The target is a MerR family transcriptional regulator from Lachnospiraceae.

Target sequence: MNKYSISQTAKILCLPKDTLRYYDKIGLVKPQRGKNKYRYYTDMDLLLMQYVEVMKSAGLSLKEISAILHDTLKHTDESRKNVLDILKNRLKELRNKILFYQEAELLMTRTIQSLNIMSCPNDMEQIDEMIKSLYARRVPSKSDEKRIEGKQNEGYL

Starting minibinder sequence: MLSEEEKDAIEDIVFDIVMEAGTPEVRRQYLRLRGANPDDQDDEAMEAIRRESELSGLSEGAPAAAVKEAFAILDKYLP

This is the structural model for those sequences.
Amino acid sequence: MNKYSISQTAKILCLPKDTLRYYDKIGLVKPQRGKNKYRYYTDMDLLLMQYVEVMKSAGLSLKEISAILHDTLKHTDESRKNVLDILKNRLKELRNKILFYQEAELLMTRTIQSLNIMSCPNDMEQIDEMIKSLYARRVPSKSDEKRIEGKQNEGYL
Amino acid sequence: MLSEEEKDAIEDIVFDIVMEAGTPEVRRQYLRLRGANPDDQDDEAMEAIRRESELSGLSEGAPAAAVKEAFAILDKYLP
């Protein structure tokens, strides 16, 4: 069984070391400690990290990811229903985002066409209507404010 | 010159201090500085970890113990 240091694991997964420490701290992926008290990661730990990152990319919160990982190990009808409910809910949200991005693609296509041929003012009214529709259907996430705040602070420290 | 393991140990100590003693905003700022993605943090999960980690350990000298350990590592390389 392979064992990797935190530095080796971070390099293999292309993840920051503090992301790995954070997942350990919150109990999402907990590596073992060797006799020297340093973290070591197994191949299973690396696979779990990959599961976490894929689920984050699908828009799942860390709370939802933790529930999926821990409830799947329980193998009960209640835990299976909980995981299914989380996934069904996320699937609905993903479908809504797909529809949103399909309309955004159409808007971008029409805007590019309008700019290429210097279209008349009626095209701008249609673009304005598409913008208003997309704005009304935009679902702000809890992280939208955090991302804006975080980007403002990246230049310091 | 510090070994990779010694660098990781010092970083681990600093991380533990920031996560146990810092405010939510300080923890987010630290993670951003370290290249971790603070925008995906779940504040509720962070508060649950803070409660579970038993802040009494920190208030009972955990930061002091972490600082002592960091100095013990650094003593190998300072004149």

Nothing here was measured in a lab: every structure and every outcome is a computed prediction.

## Trial 1: position 62

Ala62→Glu changes a binder loop residue with no stable target contact. I read it as a predicted gain for binding, and it becomes the working design. Glu62 makes no stable contact either. Elsewhere, binder Asp42 gains a backbone hydrogen bond to target Tyr22 and binder Ile49 leaves target Ile26, so any benefit is probably indirect.

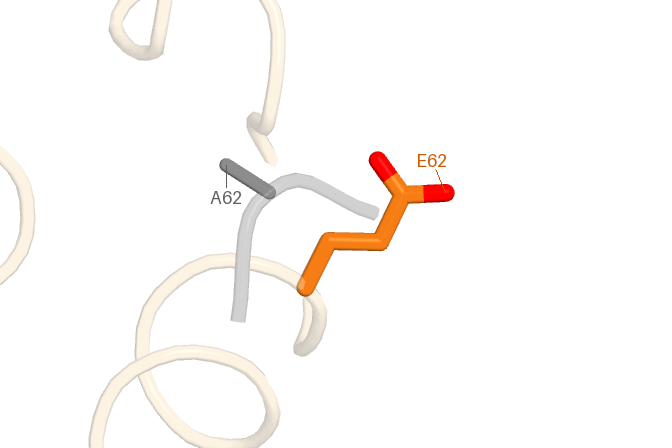
Ala62→Glu, with the old side chain gray and the new one orange; target residues, blue in close-ups, are too distant to appear. Throughout, dashed lines are the polar contacts of just the one model drawn; the text follows the consensus of the predictions, so the two can differ.

## Trial 2: positions 26 and 45

Val26→Glu/Ala45→Ile changes the binder's second and third helices, where neither residue holds a target contact. The predicted verdict is a much improved binder, and both substitutions are kept. Ile45 now packs against target Ile26, as binder Ile49 does again, while binder Glu26 stays unengaged. Fuller hydrophobic packing is the likely reason, though neither substitution is tested alone.

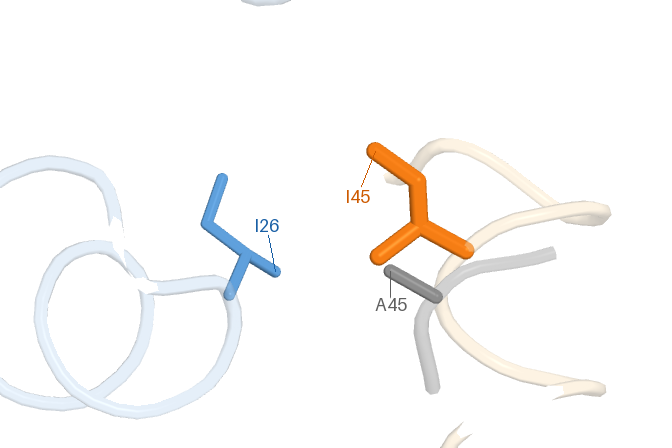
Ala45→Ile beside target Ile26.

## Trial 3: position 15

Phe15→Leu replaces a ring on the binder's first helix that lies against target Asp18, Arg21, Tyr22 and Lys25. The predicted hold on the target loosens sharply, and Phe15 stays. No reliable pose emerges. Leucine is also hydrophobic, so the size and flat face of the ring probably matter.

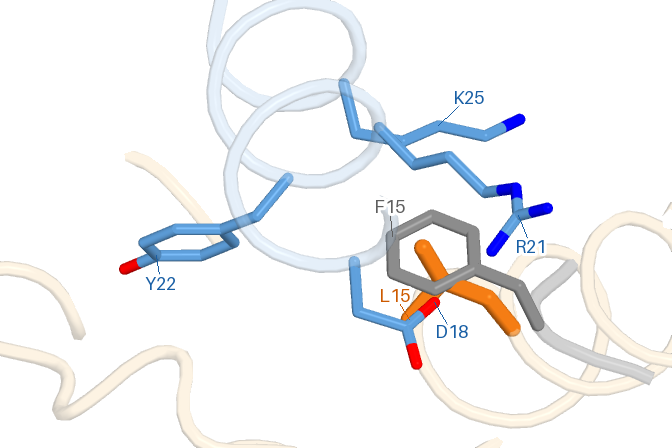
Phe15→Leu among target Asp18, Arg21, Tyr22 and Lys25.

## Trial 4: positions 21 and 41

Ala21→Leu/Gln41→Val alters a first-helix residue with no lasting target contact and a loop residue that grazes target Tyr22. Predicted binding moves upward, and both join the working design. Leu21 remains unengaged and Val41 still only grazes Tyr22. Binder Glu4 gains a salt bridge to target Lys17, but the substituted residues' own contacts do not explain the improvement.

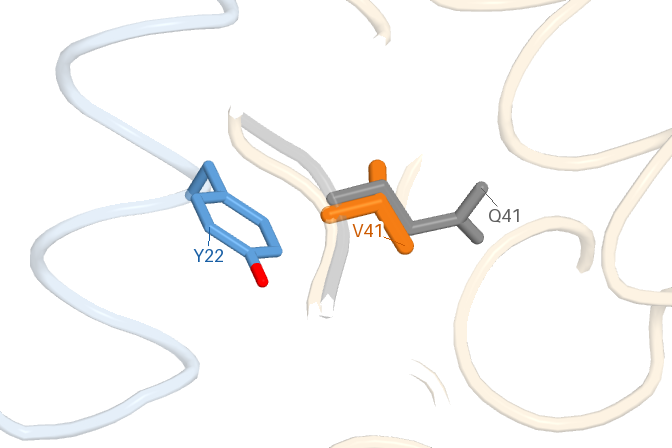
Gln41→Val near target Tyr22.

## Trial 5: positions 8 and 36

In Asp8→Leu/Ala36→Asp, the first-helix aspartate starts with a salt bridge to target Lys17, a hydrogen bond to Ser7 and a backbone hydrogen bond with Arg21. The loop alanine rests on target Pro16 and Asp18. This sequence is predicted to bind far more loosely and is dropped.

Leu8 merely packs on Lys17, and binder Glu4 loses its bonds to Ser7 and Lys17. Asp36 gains hydrogen bonds to target Thr19, which apparently cannot offset the broken polar network, though either substitution could do harm.

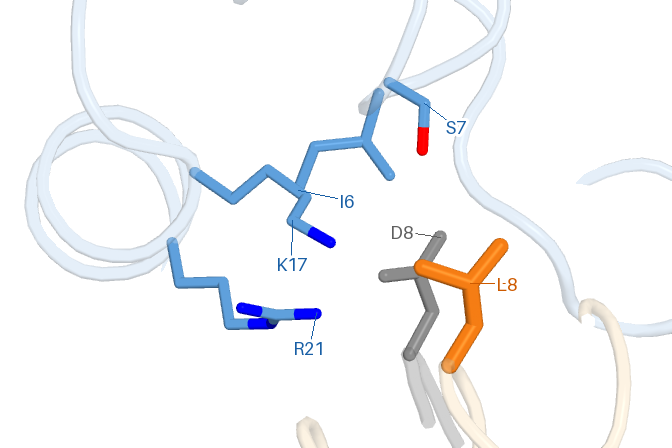
Asp8→Leu with target Ile6, Ser7, Lys17 and Arg21.

## Trial 6: positions 12 and 45

Asp12→Ser/Ile45→Val shortens an acid that bridges target Arg21, Arg33 and Arg39, and a hydrophobe that meets target Ile26. The takeaway is that predicted binding holds steady, and the working design is unchanged. Ser12 hydrogen-bonds to Arg39, and Val45 still reaches Ile26. Those salt bridges seem less essential than they look, at least in this pairing.

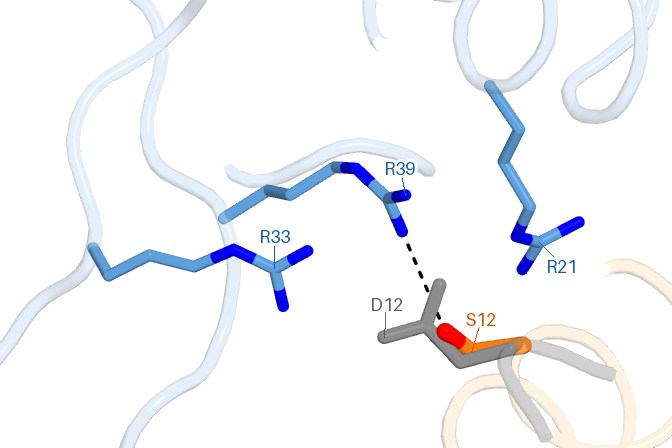
Asp12→Ser facing target Arg21, Arg33 and Arg39.

## Trial 7: position 34

Arg34→Pro replaces a second-helix residue that packs against target Asp18 and forms a salt bridge with it. I see a large predicted loss for binding, so Arg34 stays. The variant has no dependable pose. Proline removes the positive charge and may also distort the helix, and this trial cannot separate the two.

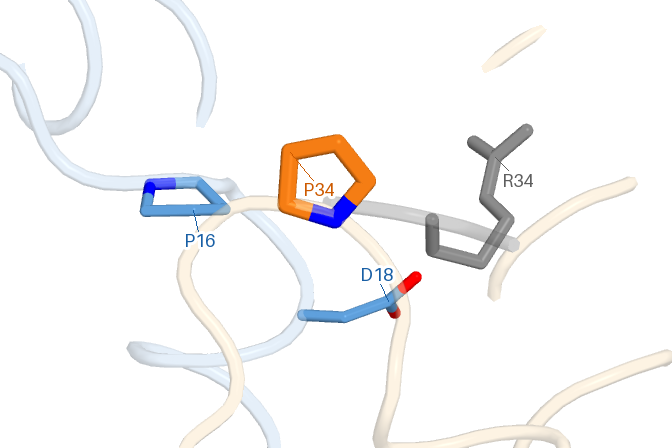
Arg34→Pro, overlaid on the earlier pose, near target Pro16 and Asp18.

## Trial 8: positions 36 and 49

Ala36→Ser/Ile49→Asp changes the binder's contact with target Pro16 and Asp18, and its third-helix contact with target Lys25 and Ile26. The computed verdict is an impaired binder, which is set aside. Ser36 hydrogen-bonds to target Thr19. Asp49 pairs with Lys25, but binder Asp16 loses that partner and binder Ile45 leaves Ile26. Giving up hydrophobic packing for an exchanged salt bridge is a plausible cause.

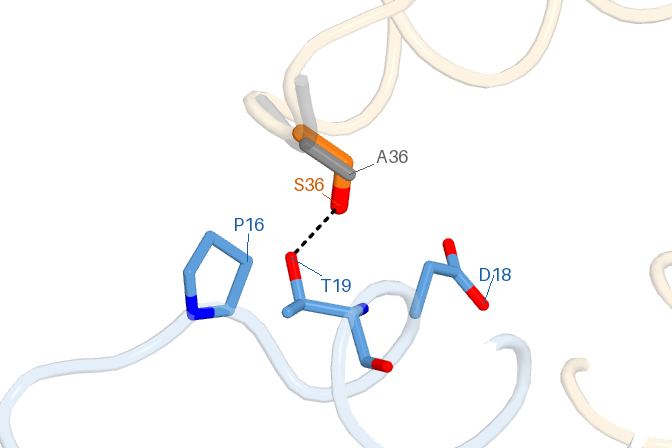
Ala36→Ser near target Pro16, Asp18 and Thr19.

## Trial 9: position 40

Asp40→Arg reverses the charge of a binder loop residue that bridges target Lys56, packs on Tyr22 and Leu62, and makes a backbone hydrogen bond with Tyr22. The modelled hold loosens, and Asp40 is retained. Arg40 bonds instead to target Tyr23 and Glu53, while binder Glu4 loses its bonds to target Ser7 and Lys17. A short acid probably suits Lys56 better and helps seat the whole binder.

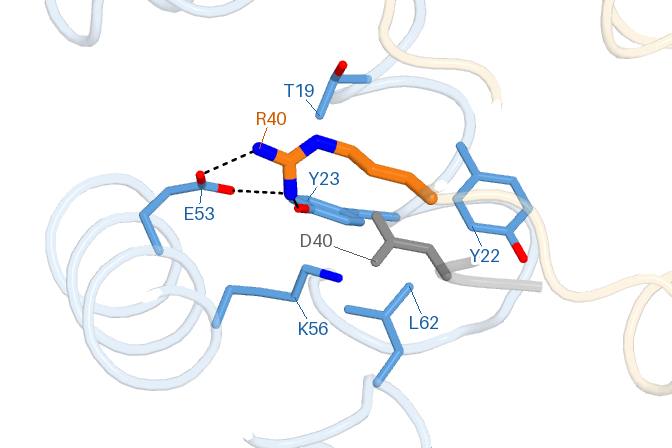
Asp40→Arg among target Tyr22, Tyr23, Glu53, Lys56 and Leu62.

## Trial 10: positions 11 and 15

Glu11→Asp/Phe15→Arg shortens a first-helix acid bridging target Lys17 and Arg21, and replaces the ring lying on target Asp18, Arg21, Tyr22 and Lys25. Predicted binding heads steeply downward, and neither is kept. No trustworthy pose remains. Losing the ring could suffice, given trial 3, so Asp11 cannot be judged separately.

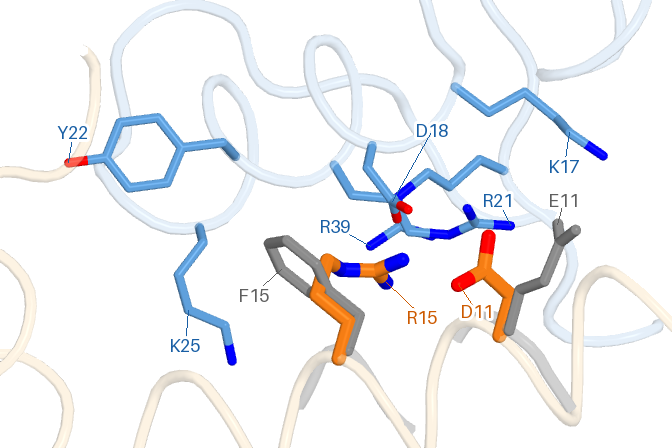
Glu11→Asp/Phe15→Arg, overlaid on the earlier pose, near target Lys17, Asp18, Arg21, Tyr22 and Lys25.

## Trial 11: position 39

Asp39→Ser changes a binder loop residue that only brushes target Lys142. The sequence is expected to bind about as tightly as before and is not adopted. Ser39 has no stable contact, while binder Val41 settles against target Tyr22. This peripheral charge appears to contribute little.

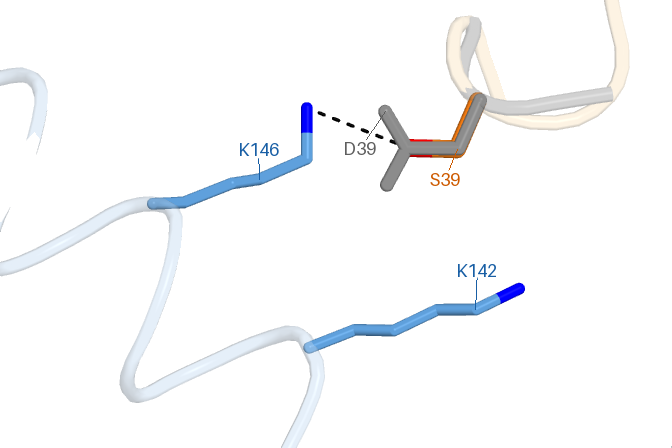
Asp39→Ser near target Lys142 and Lys146.

## Trial 12: position 63

Pro63→Ala alters the binder's fifth helix at a site with no persistent target contact. Predicted binding stays about level, and Pro63 remains. Alanine makes no contact either, consistent with a position outside the interface.

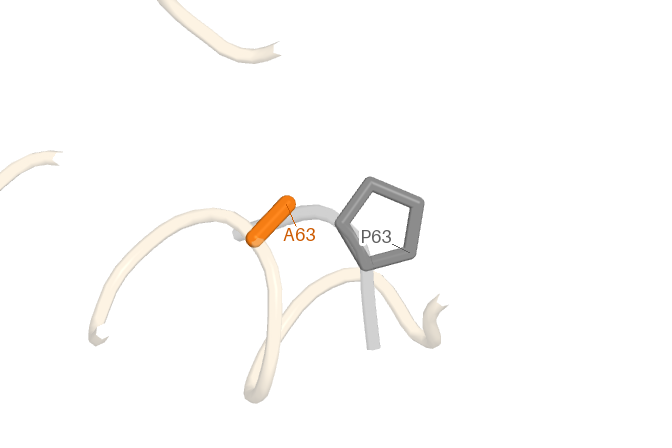
Pro63→Ala, with no target residue near enough to draw.

## Trial 13: positions 15 and 36

Phe15→Glu/Ala36→Leu changes the binder's ring against target Asp18, Arg21, Tyr22 and Lys25, and its alanine against Pro16 and Asp18. I read this as a large predicted loss, and the pair is discarded. No convincing pose is found. Nearby positive charges apparently do not make glutamate a substitute for the ring, although Leu36 may also crowd its site.

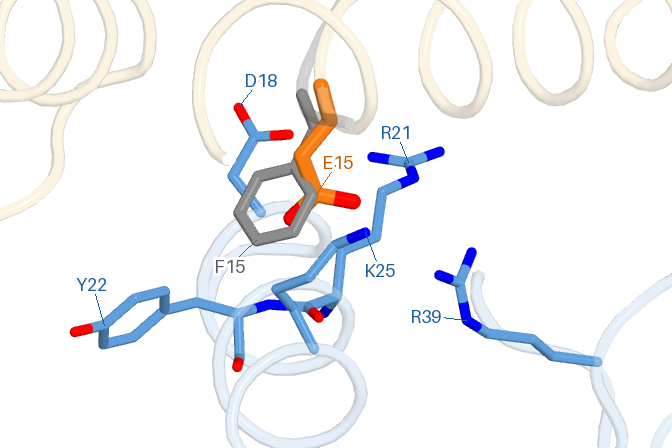
Phe15→Glu among target Asp18, Arg21, Tyr22, Lys25 and Arg39.

## Trial 14: positions 36 and 52

Ala36→Glu/Glu52→Tyr replaces the alanine on target Pro16 and Asp18, plus an unengaged third-helix residue. The predicted verdict is a badly impaired binder, and the working design stands. The pose shifts: Tyr52 packs on target Lys25, Glu36 sits near the like-charged Asp18, and binder Arg34 stops packing on Asp18. Repulsion is a reasonable suspect, though Tyr52 could also drive the shift.

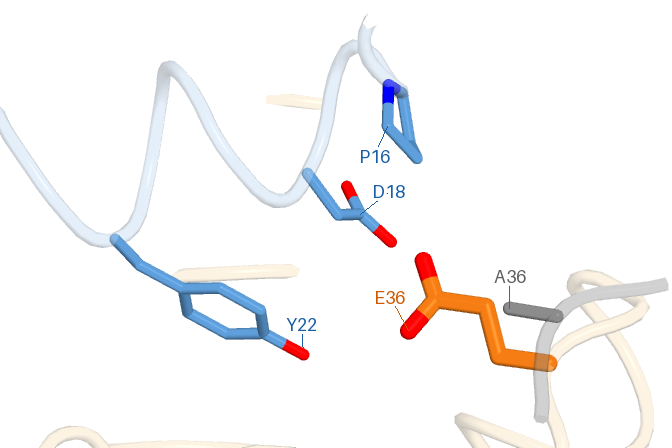
Ala36→Glu, with the old binder overlaid on the new pose, near target Pro16, Asp18 and Tyr22.

## Trial 15: positions 9 and 41

Ala9→Glu/Val41→Tyr enlarges binder residues that lightly touch target Tyr38 and Tyr22, respectively. The predicted hold loosens, and neither is carried forward. Glu9 still only skims Tyr38, while Tyr41 packs on Tyr22 and hydrogen-bonds to target Thr19's backbone. However, binder Phe15, Arg34 and Asp40 lose contacts with target Lys25, Asp18 and Tyr22, respectively, suggesting that added bulk displaces more useful interactions.

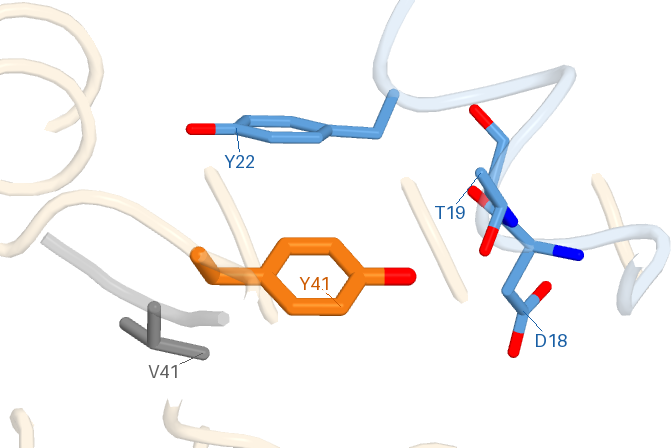
Val41→Tyr, with the old binder overlaid on the new pose, near target Asp18, Thr19 and Tyr22.

## Trial 16: position 16

Asp16→Gln neutralizes a first-helix acid paired with target Lys25. Predicted binding shows no clear movement, so Asp16 stays. Gln16 hydrogen-bonds to the same lysine, so a neutral polar partner seems sufficient.

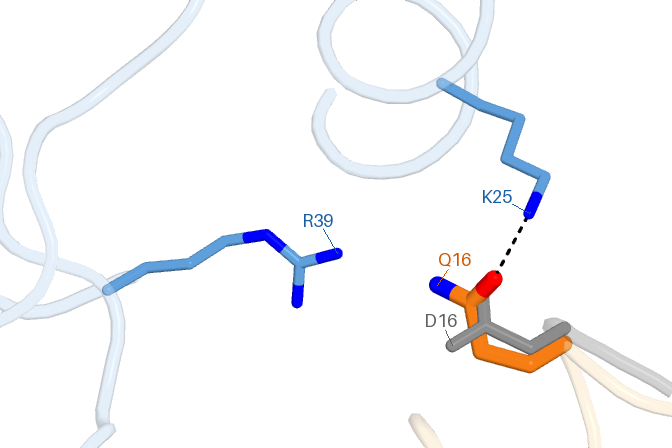
Asp16→Gln near target Lys25 and Arg39.

## Trial 17: positions 12 and 40

Asp12→Gln/Asp40→Phe removes one binder acid bridging target Arg21, Arg33 and Arg39, and another contacting Tyr22, Lys56 and Leu62. The sequence is predicted to bind more loosely and is left behind. Gln12 hydrogen-bonds to Arg21 and Arg39. Phe40 keeps the backbone bond with Tyr22 but only packs against Lys56. Trials 6 and 9 make position 40 the likelier cause, without proving it.

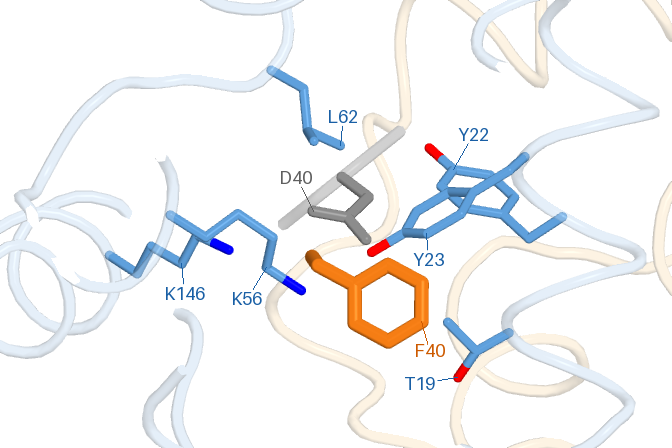
Asp40→Phe near target Tyr22, Tyr23, Lys56 and Leu62.

## Trial 18: positions 15 and 40

Phe15→Leu/Asp40→Tyr changes the binder's ring on target Asp18, Arg21, Tyr22 and Lys25, and its acid paired with Lys56. The takeaway is that predicted binding deteriorates greatly, and neither is kept. Leu15 no longer reaches Tyr22. Tyr40 packs against target Thr19, Tyr22, Tyr23 and Lys56 but cannot form the salt bridge. This broader packing apparently fails to rescue Leu15, already damaging alone.

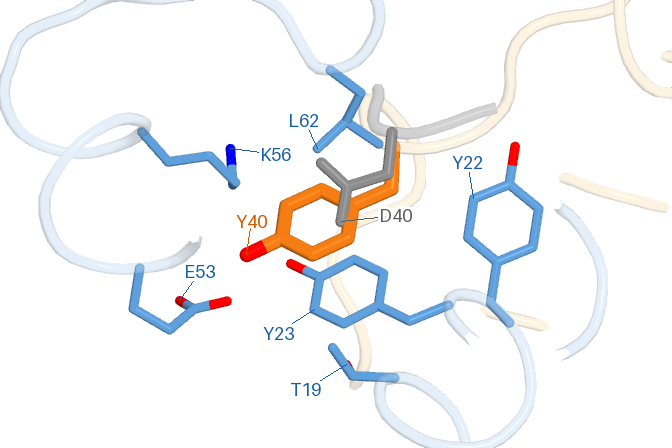
Asp40→Tyr among target Thr19, Tyr22, Tyr23, Lys56 and Leu62.

## The final design and what the target favors

The best design comes from trial 4 and carries Ala21→Leu/Val26→Glu/Gln41→Val/Ala45→Ile/Ala62→Glu. It is predicted to bind far better than the start, with a confidently modelled interface.

Final sequence: MLSEEEKDAIEDIVFDIVMELGTPEERRQYLRLRGANPDDVDDEIMEAIRRESELSGLSEGEPAAAVKEAFAILDKYLP

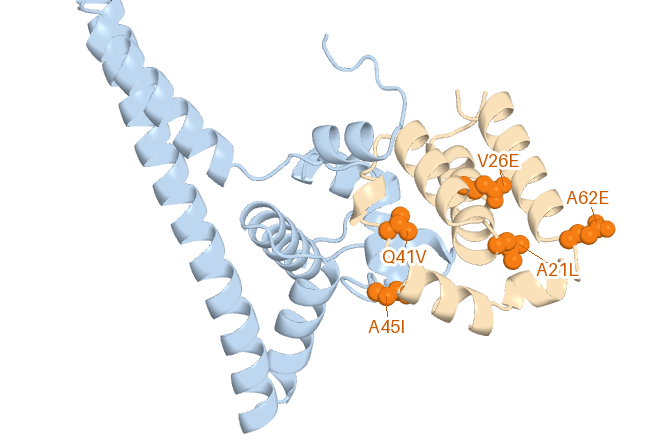
The final complex, with the target pale blue, the binder pale orange and the substituted side chains as orange spheres.

The predictions favor three binder residues most directly, since each suffers when replaced alone: aromatic Phe15 against target Asp18, Arg21, Tyr22 and Lys25; positive Arg34 against Asp18, though only proline was tried there; and acidic Asp40 beside Lys56.

Paired substitutions give softer support for an acid at binder position 8, facing target Ser7 and Lys17, and for hydrophobes at binder positions 45 and 49, covering target Ile26. They also favor a small alanine at 36, since every variant that changes it fares worse. Binder Glu4 and Glu11 complement the target's Lys17 and Arg21 patch, but their individual value is untested. Binder positions 12, 16 and 39 appear to tolerate neutral polar side chains.

The predictions argue against losing the ring at 15, proline at 34, a positive charge at 40 and, less certainly, a large ring at 40 or 41. They favor added hydrophobic cover for target Ile26 over new contacts that displace the binder's existing ones.